Designing a minibinder against a bacterial PIN domain protein

A phenylalanine ring sits on one of the target's strands, among valine, leucine and isoleucine side chains. Around this oily patch lie a loop bearing glutamates and a helical stretch bearing arginines. The target is a bacterial PIN domain-containing protein, and the binder is a 63-residue miniprotein. Every structure and outcome here is computed rather than measured.

Target sequence: MTESETPFYFFDTSALLKRYHPEIGSEVVDAVFDLAVAVRVISDISIIEIYSAFARHVRVGDVTREDFQAAKLELDSDIQDGRLLVIALSDADKAEAASLIESHGMTRALRTLDALHLAVMKRLGAARIHAVYCADQSLSAVLSAEGFNVIDPEAPPASDT

Starting binder: MAEKQYTEEQLARIIKTVKDLGWDRASTDVLRRLADEEGGSMSDVFNALLDNLDAVDADDDDQ

Here is the predicted structure of the unmutated complex.
Amino acid sequence: MTESETPFYFFDTSALLKRYHPEIGSEVVDAVFDLAVAVRVISDISIIEIYSAFARHVRVGDVTREDFQAAKLELDSDIQDGRLLVIALSDADKAEAASLIESHGMTRALRTLDALHLAVMKRLGAARIHAVYCADQSLSAVLSAEGFNVIDPEAPPASDT
Amino acid sequence: MAEKQYTEEQLARIIKTVKDLGWDRASTDVLRRLADEEGGSMSDVFNALLDNLDAVDADDDDQ
Repeated sequence: MTESETPFYFFDTSALLKRYHPEIGSEVVDAVFDLAVAVRVISDISIIEIYSAFARHVRVGDVTREDFQAAKLELDSDIQDGRLLVIALSDADKAEAASLIESHGMTRALRTLDALHLAVMKRLGAARIHAVYCADQSLSAVLSAEGFNVIDPEAPPASDT
Repeated sequence: MAEKQYTEEQLARIIKTVKDLGWDRASTDVLRRLADEEGGSMSDVFNALLDNLDAVDADDDDQ
């Protein structure tokens, strides 16, 4: 039995947030971070998006400023220890994101930041990414159309909820 | 995140290490060792490999 392959996982911010803010699907994301041999990646835009999400949670009263600082420290620790690798956005990614908006954005909503994430994922390559964790249904549809294996950490679908 | 730029010699060692193993075996431990040896963060090593995937996948080790 071969155990030599290192699975690479990409996290959309909708999934990554669950590591730092307990909610539905957090146990699924945490299990990926517990894997001994996996490589876990995000784009550097995701750091900004996590900050933005936590700032909103503070503003609306869902979490405290101390909760935000704790989440920031956890994210920093994951990056520092290599549990989470950060892909730097390139000029080629920006050009590809514009192209992706042209291809998809006239028939589906594809937000600028989502197009940048998709460009980064395409640069790494769908064949190299074992799965993309994404809880955003409209982005998941685009990712699936582009050939990525998408896992919703809130899966299975909650159709009877 | 600060950009790290490796010398040509550093980059060649990084690429060769992963090329010899195969991309699918570029574990966290491998990336950590490369960061320790060549400097930068594990993300810096990963980005260098990502920028050079054609070289990583090539069979031309003897040049």

At the start, the binder's third helix lays Phe46 against that ring, target Phe8, and Leu50 against target Ile87. A binder loop carrying Trp23, Asp24 and Arg25 runs beside the target's N-terminal loop. Each step mutates the template, meaning the best design so far.

1. Is the variant with D24R and R25H predicted to bind worse than the template? No, it is better, and it becomes the template. In the binder's loop, Asp24 holds a negative charge near target Glu5. Arg24 forms a salt bridge there, keeps the backbone hydrogen bond with target Thr6 and adds a bond to the backbone of target Ala127. His25 trades Arg25's hydrogen bond to target Ser4 for contact with Glu5. Replacing repulsion with attraction probably helps, though the mutations are not tested separately.

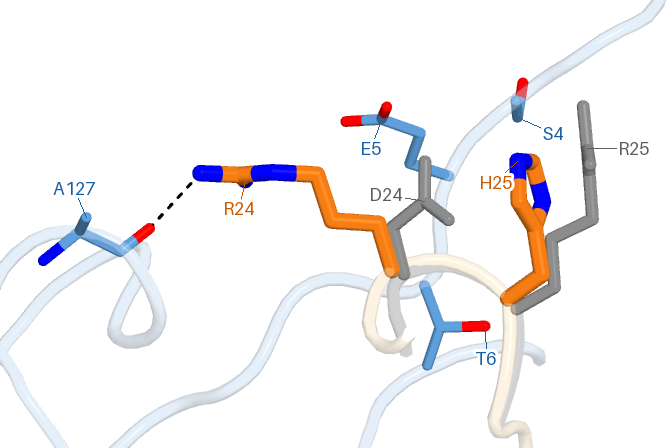
D24R and R25H beside target Ser4, Glu5, Thr6 and Ala127, with old side chains gray, new ones orange and target residues blue. The close-ups each come from a single predicted structure, whose polar contacts are dashed; the text follows the consensus of the predictions, so the two can differ.

2. Is the A26L variant a stronger binder in the model? Yes, stronger, and the mutation is kept. Ala26 in the binder's loop only grazes target Thr6, Phe8 and Val39. Leu26 rests against Phe8, and its backbone hydrogen-bonds to Thr6. Covering the ring with a larger hydrophobic side chain seems to outweigh the contacts that binder His25 and Thr28 lose.

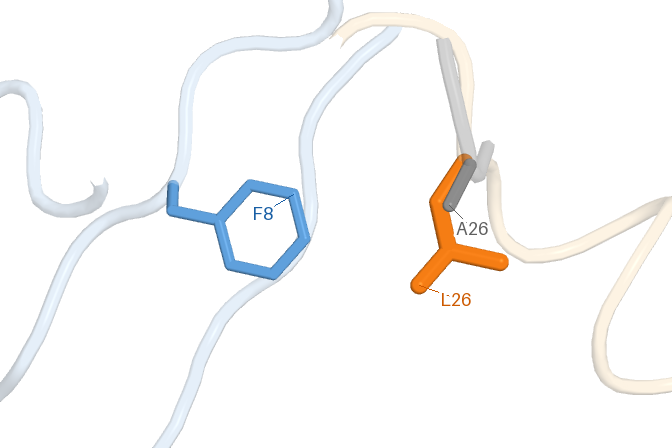
A26L beside target Phe8.

3. Is predicted binding preserved, improved or reduced following R24D and L53P? Greatly reduced, so the template stays. The variant has no reliable placement on the target, leaving only the old contacts to reason from. Asp24 would restore the repulsion with target Glu5, while proline removes a leucine that leans on target Arg128 and may distort the third helix.

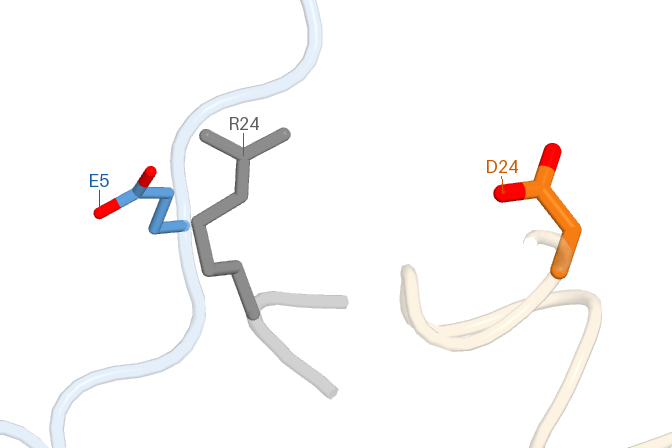
R24D near target Glu5, with the variant laid onto the template's pose.

4. What is the computed verdict on S43R, F46V and D51S: tighter, looser or the same? Far looser, with no convincing complex. In the template's third helix, Ser43 hydrogen-bonds to the backbone of target Val86, Phe46 covers target Phe8, Val41, Leu85 and Ile87, and Asp51 pairs with target Arg123. Arginine may crowd the strand, valine may underfill the patch, and serine cannot keep the salt bridge.

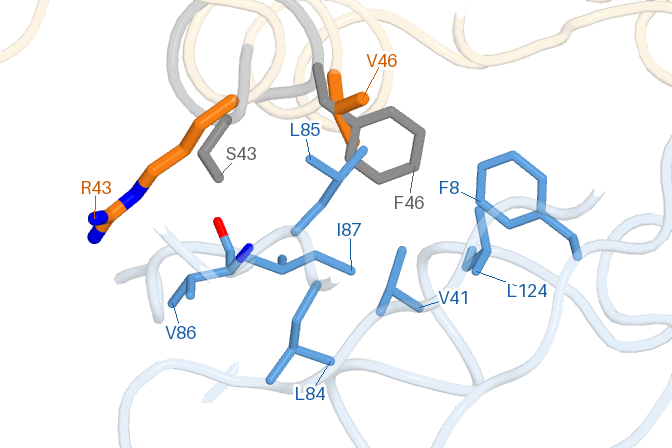
F46V and S43R among target Phe8, Val41, Leu85, Val86 and Ile87.

5. Is the variant with H25S and D57W expected to bind worse than the template? Yes, much worse. Ser25 gains a hydrogen bond to the backbone of target Ser4, while Trp57, in the third helix, replaces a salt bridge to target Arg128 with packing. Binder Trp23, Leu26 and Asp51 lose contact with target Leu124, Phe8 and Arg123, respectively, so the bulky tryptophan may be shifting the interface.

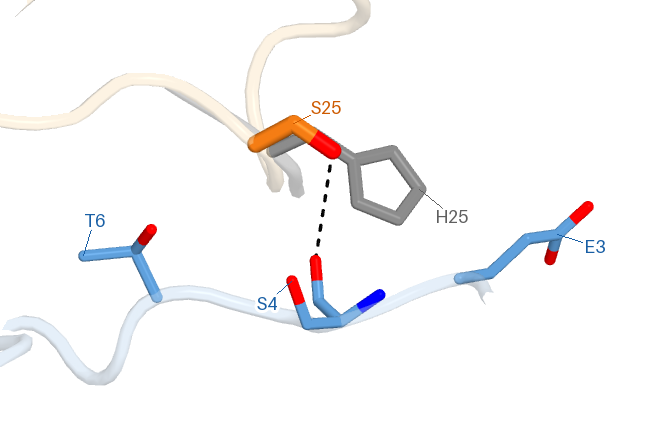
H25S beside target Glu3, Ser4 and Thr6.

6. Do R24M, F46Q and L50K make a stronger predicted binder? No, a far weaker one, whose position on the target is uncertain. Methionine cannot keep Arg24's salt bridge with target Glu5. Binder Phe46 and Leu50 both lie against target Ile87, and burying polar glutamine and charged lysine in such oily surroundings is probably costly.

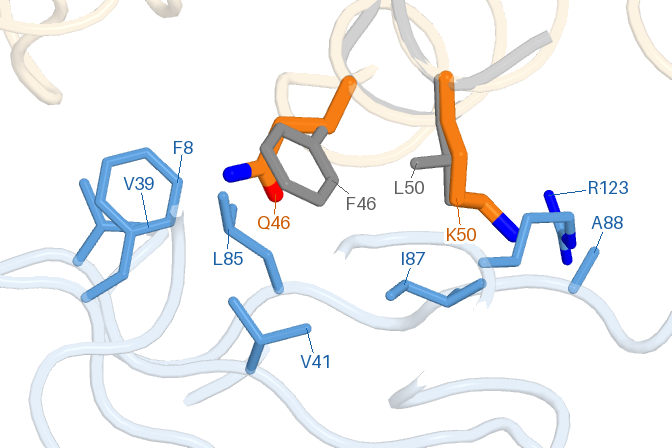
F46Q and L50K laid onto the template's pose, near target Phe8, Leu85, Ile87 and Arg123.

7. Is modelled binding preserved, improved or reduced following E3R, S27T and L31F? Improved, and all three enter the template. Arg3, near the binder's N-terminus, reaches target Ala88, whereas the glutamate has no steady partner. Phe31 in the second helix settles against target Leu85, which leucine only brushes, and loop residue 27 stays marginal. Binder Thr28 and Met42 gain contact with target Gly82 and Asp81, respectively, while Leu50 leaves target Arg123. Broader packing may explain the gain, but no single mutation can claim it.

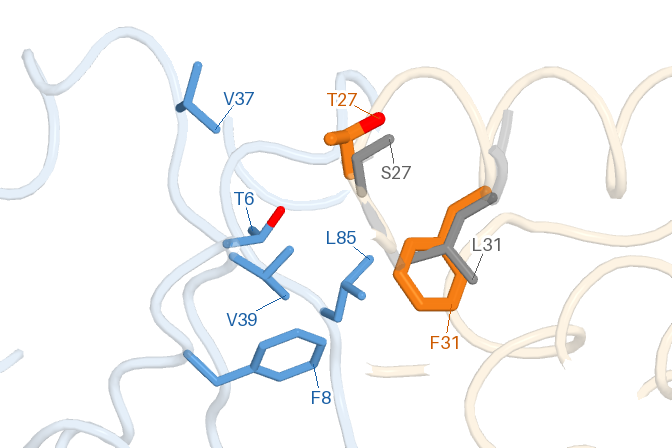
L31F and S27T near target Thr6, Phe8, Val37, Val39 and Leu85.

8. Is the prediction for M42L and N47F tighter, looser or the same? Much looser, and no dependable binding mode emerges. In the template's third helix, Met42 touches target Asp81 and Gly82, and Asn47 hydrogen-bonds to the target backbone at Val86 and Ala88. A phenyl ring cannot supply those bonds, and branched leucine may fit less readily than flexible methionine.

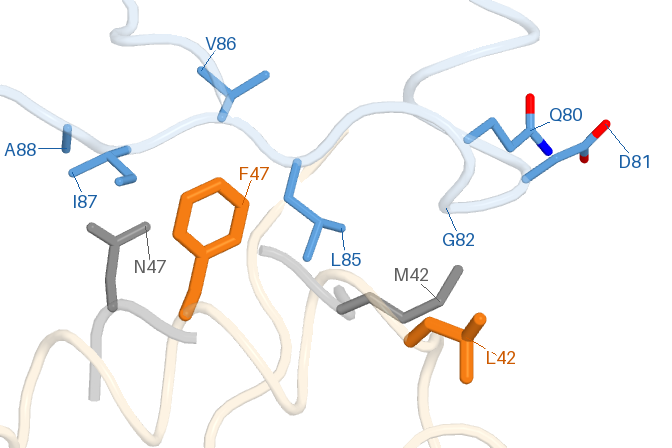
N47F and M42L near target Asp81, Gly82, Val86 and Ala88.

9. Is the variant with R24I, F46H and L50I computed to bind worse? Yes, far worse, with no trustworthy arrangement of the two proteins. Binder Arg24 lies along target Glu5, a contact that short, branched isoleucine may not reproduce. Histidine is smaller and more polar than Phe46, so it probably suits the patch around target Phe8 poorly. Ile50 also changes the shape facing target Ile87 and Leu124.

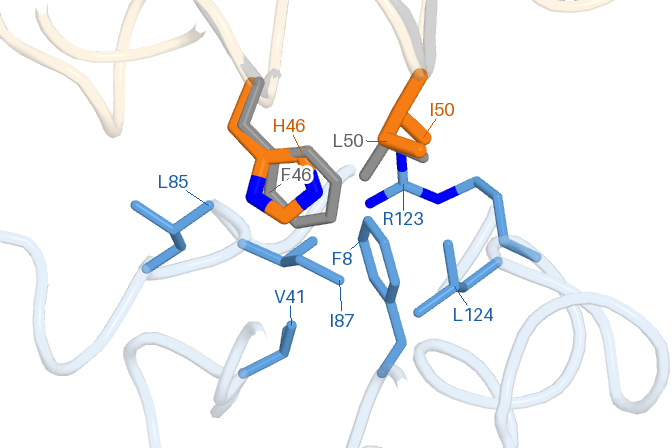
F46H and L50I laid onto the template's pose, near target Phe8, Val41, Ile87 and Leu124.

10. Is the variant with R24D and D57P predicted to be a stronger binder? No, it is weaker. Asp24 keeps the backbone hydrogen bond with target Thr6 but again puts like charges together at target Glu5, and binder His25 loses a hydrogen bond to target Ser4. Pro57 gives up the salt bridge with target Arg128 and may fray the helix. Either mutation could contribute.

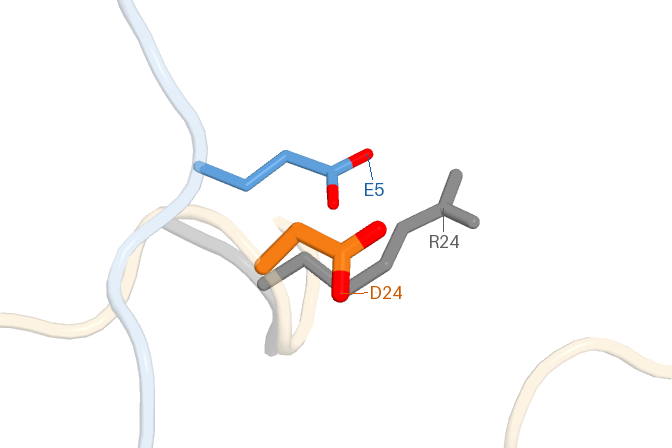
R24D beside target Glu5.

11. Is computed binding preserved, improved or reduced following R3F and N47T? Sharply reduced, and the contacts do not explain why. Phe3 still touches target Ala88, Thr47 retains the hydrogen bonds to the target backbone at Val86 and Ala88, and binder Leu50 regains target Arg123. Packing by residue 47 moves from target Ile87 to Ala88, a modest change for so large a loss.

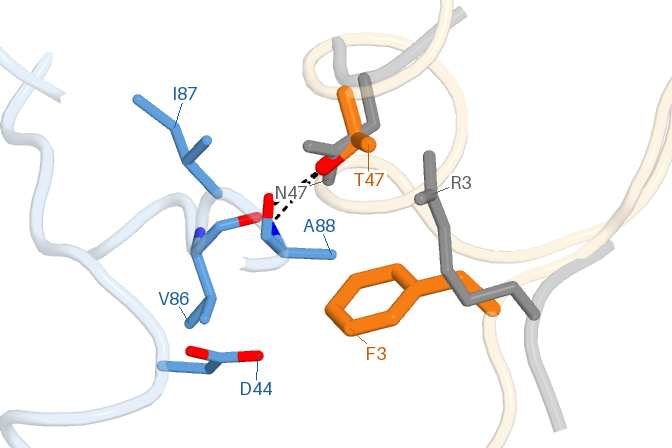
N47T and R3F near target Asp44, Val86, Ile87 and Ala88.

12. What is the modelled verdict on H25R, F31L and D57A: tighter, looser or the same? About the same, so the template is unchanged. Arg25 keeps contact with target Glu3 but drops the bond to target Ser4, and Leu31 still reaches target Leu85. Ala57 forfeits the salt bridge with target Arg128. That bridge therefore looks dispensable, unless another mutation here compensates for it.

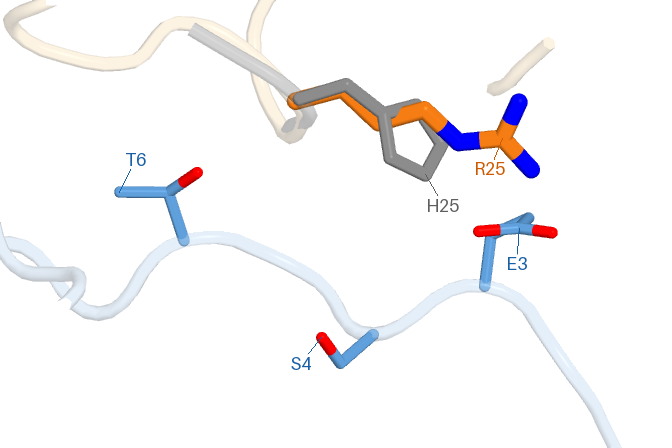
H25R beside target Glu3, Ser4 and Thr6.

13. Is the variant with M42S and S43D predicted to bind worse than the template? Yes, by a wide margin. Small Ser42 loses methionine's contacts with target Asp81 and Gly82, and binder Thr28 also leaves Gly82, although Phe31 gains target Phe8 and Val39. Asp43 keeps the hydrogen bond to target Val86. Lost packing and a charge pressed against the target backbone are both plausible causes.

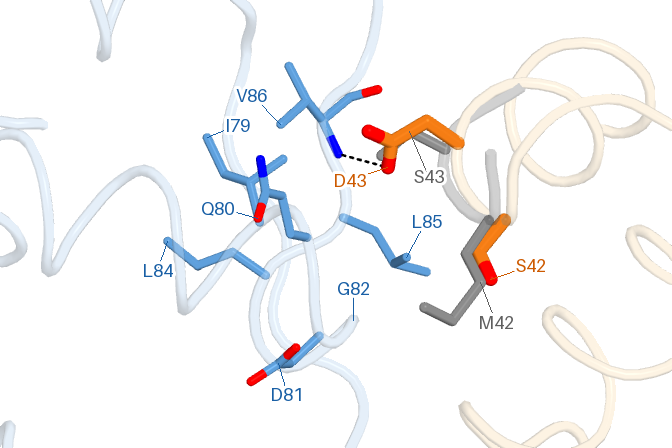
S43D and M42S near target Asp81, Gly82, Leu85 and Val86.

14. Do N47G and L50I give a stronger binder in the model? No, a weaker one. Glycine has no side chain to replace Asn47's hydrogen bonds to target Val86 and Ala88, and it tends to destabilize helices. Ile50 touches target Arg123 instead of Ile87 and Leu124, suggesting that hydrophobic packing suffers too.

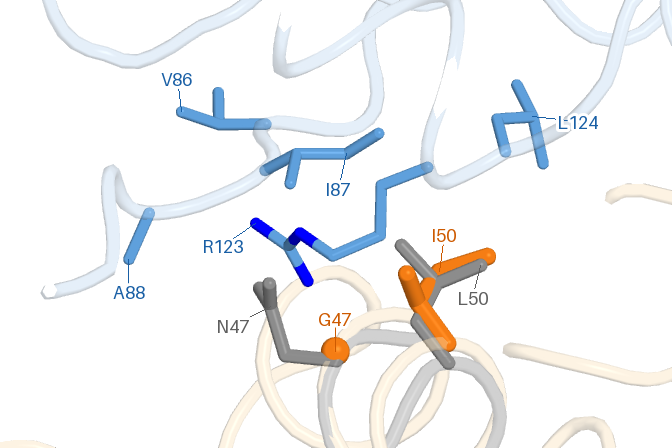
L50I and N47G near target Val86, Ile87, Ala88, Arg123 and Leu124.

15. Is expected binding preserved, improved or reduced following H25K and F46D? Heavily reduced, and the binder cannot be placed with confidence. Lysine replaces a loop histidine that contacts target Glu3 and Ser4. Aspartate puts a charge where Phe46 meets target Phe8, Val41, Leu85, Ile87 and Leu124. Since position 25 accepts a positive residue in step 12, F46D is the likelier cause, though it is not tested alone.

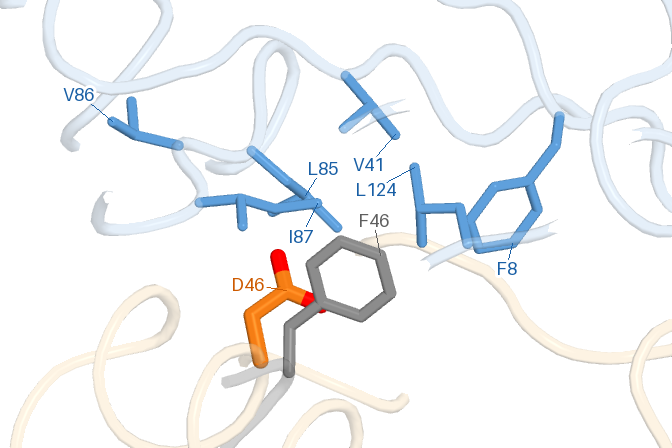
F46D among target Phe8, Val41, Leu85, Ile87 and Leu124.

16. Do L26Y and N47Q make predicted binding tighter, looser or the same? Far looser, with no credible bound structure. Tyrosine may be too large for Leu26's place against target Phe8. Glutamine keeps Asn47's amide, but its extra carbon could carry that group past the target backbone at Val86 and Ala88. Similar chemistry need not mean similar fit.

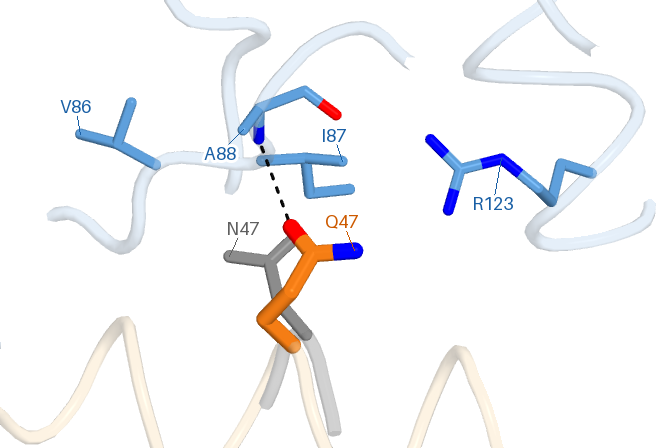
N47Q near target Val86, Ile87, Ala88 and Arg123.

17. Is the variant with L26K, F31M and D57N modelled as a worse binder? Yes, much worse. Met31 still meets target Leu85, but Lys26 loses leucine's hold on target Thr6 and Phe8, and Asn57 lets go of target Arg128. Binder Thr28, Met42 and Leu50 also shed contacts. Positions 31 and 57 tolerate change in step 12, so suspicion falls mainly on the lysine, a poor partner for an oily surface.

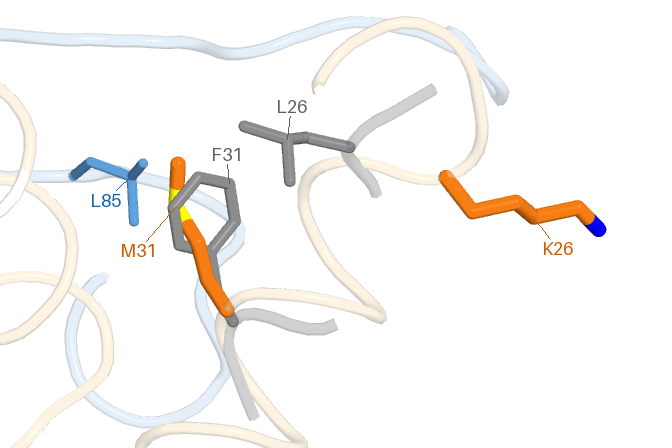
L26K and F31M with target Leu85, the old binder laid onto the new pose.

18. Is the R3Q variant expected to be a stronger binder? No, it binds about as well in the model, and the template keeps Arg3. Glutamine lies against target Ala88 just as arginine does, suggesting that this contact needs no positive charge.

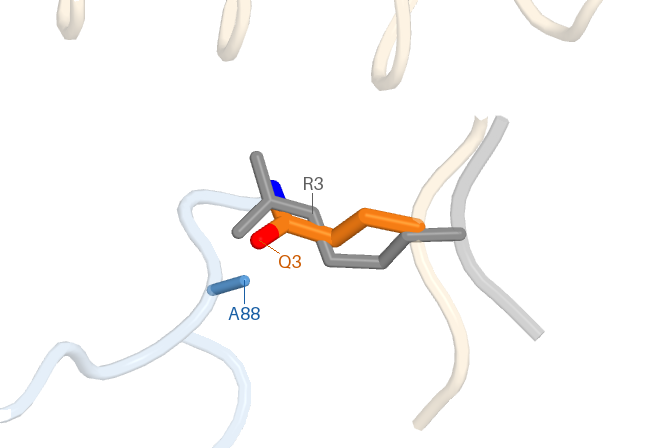
R3Q beside target Ala88.

19. Is predicted binding preserved, improved or reduced following T27K? Preserved, and Thr27 stays. The threonine only skims target Thr6, Val37 and Val39, while the longer lysine rests on Val37. The added contact brings no clear benefit, perhaps because it lies at the rim of the interface.

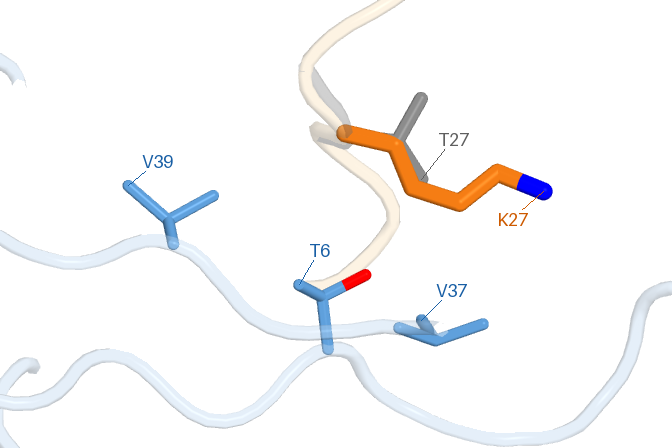
T27K near target Thr6, Val37 and Val39.

The best design is the template from step 7, carrying E3R, D24R, R25H, A26L, S27T and L31F. It is predicted to bind far better than the start, and its interface is modelled with confidence.

Final binder: MARKQYTEEQLARIIKTVKDLGWRHLTTDVFRRLADEEGGSMSDVFNALLDNLDAVDADDDDQ

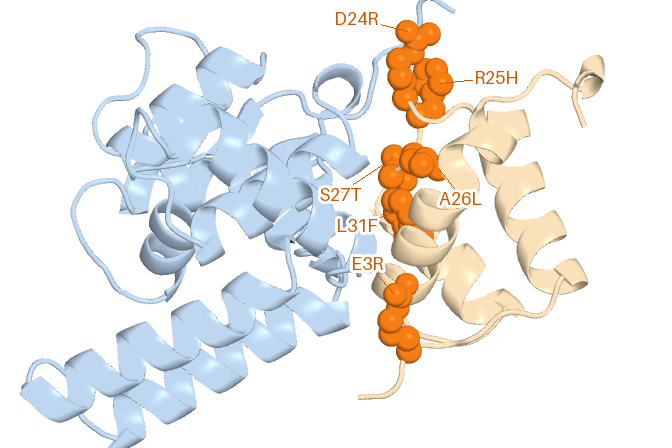
The final complex, with the target pale blue, the binder pale orange and side chains that differ from the start as orange spheres.

The predictions favor a binder that covers the target's hydrophobic strands and hydrogen-bonds to the backbone beside them. Leu26 against target Phe8 is the one gain traced to a single mutation. Binder Phe46 supplies a large nonpolar ring, with Leu50 and Met42 packing on either side, while the short polar Ser43 and Asn47 meet the target backbone around Val86. Every variant that alters these third-helix residues fares worse, although each carries several mutations. Binder Trp23 also covers target Phe8, but is never varied.

At the edges, the predictions favor arginine over aspartate at binder position 24, opposite target Glu5, and allow some freedom at binder positions 3, 25, 27, 31 and 57. They argue against small or polar replacements for Phe46, charge at positions 26, 43 and 50, reshaping Asn47, and proline in the third helix.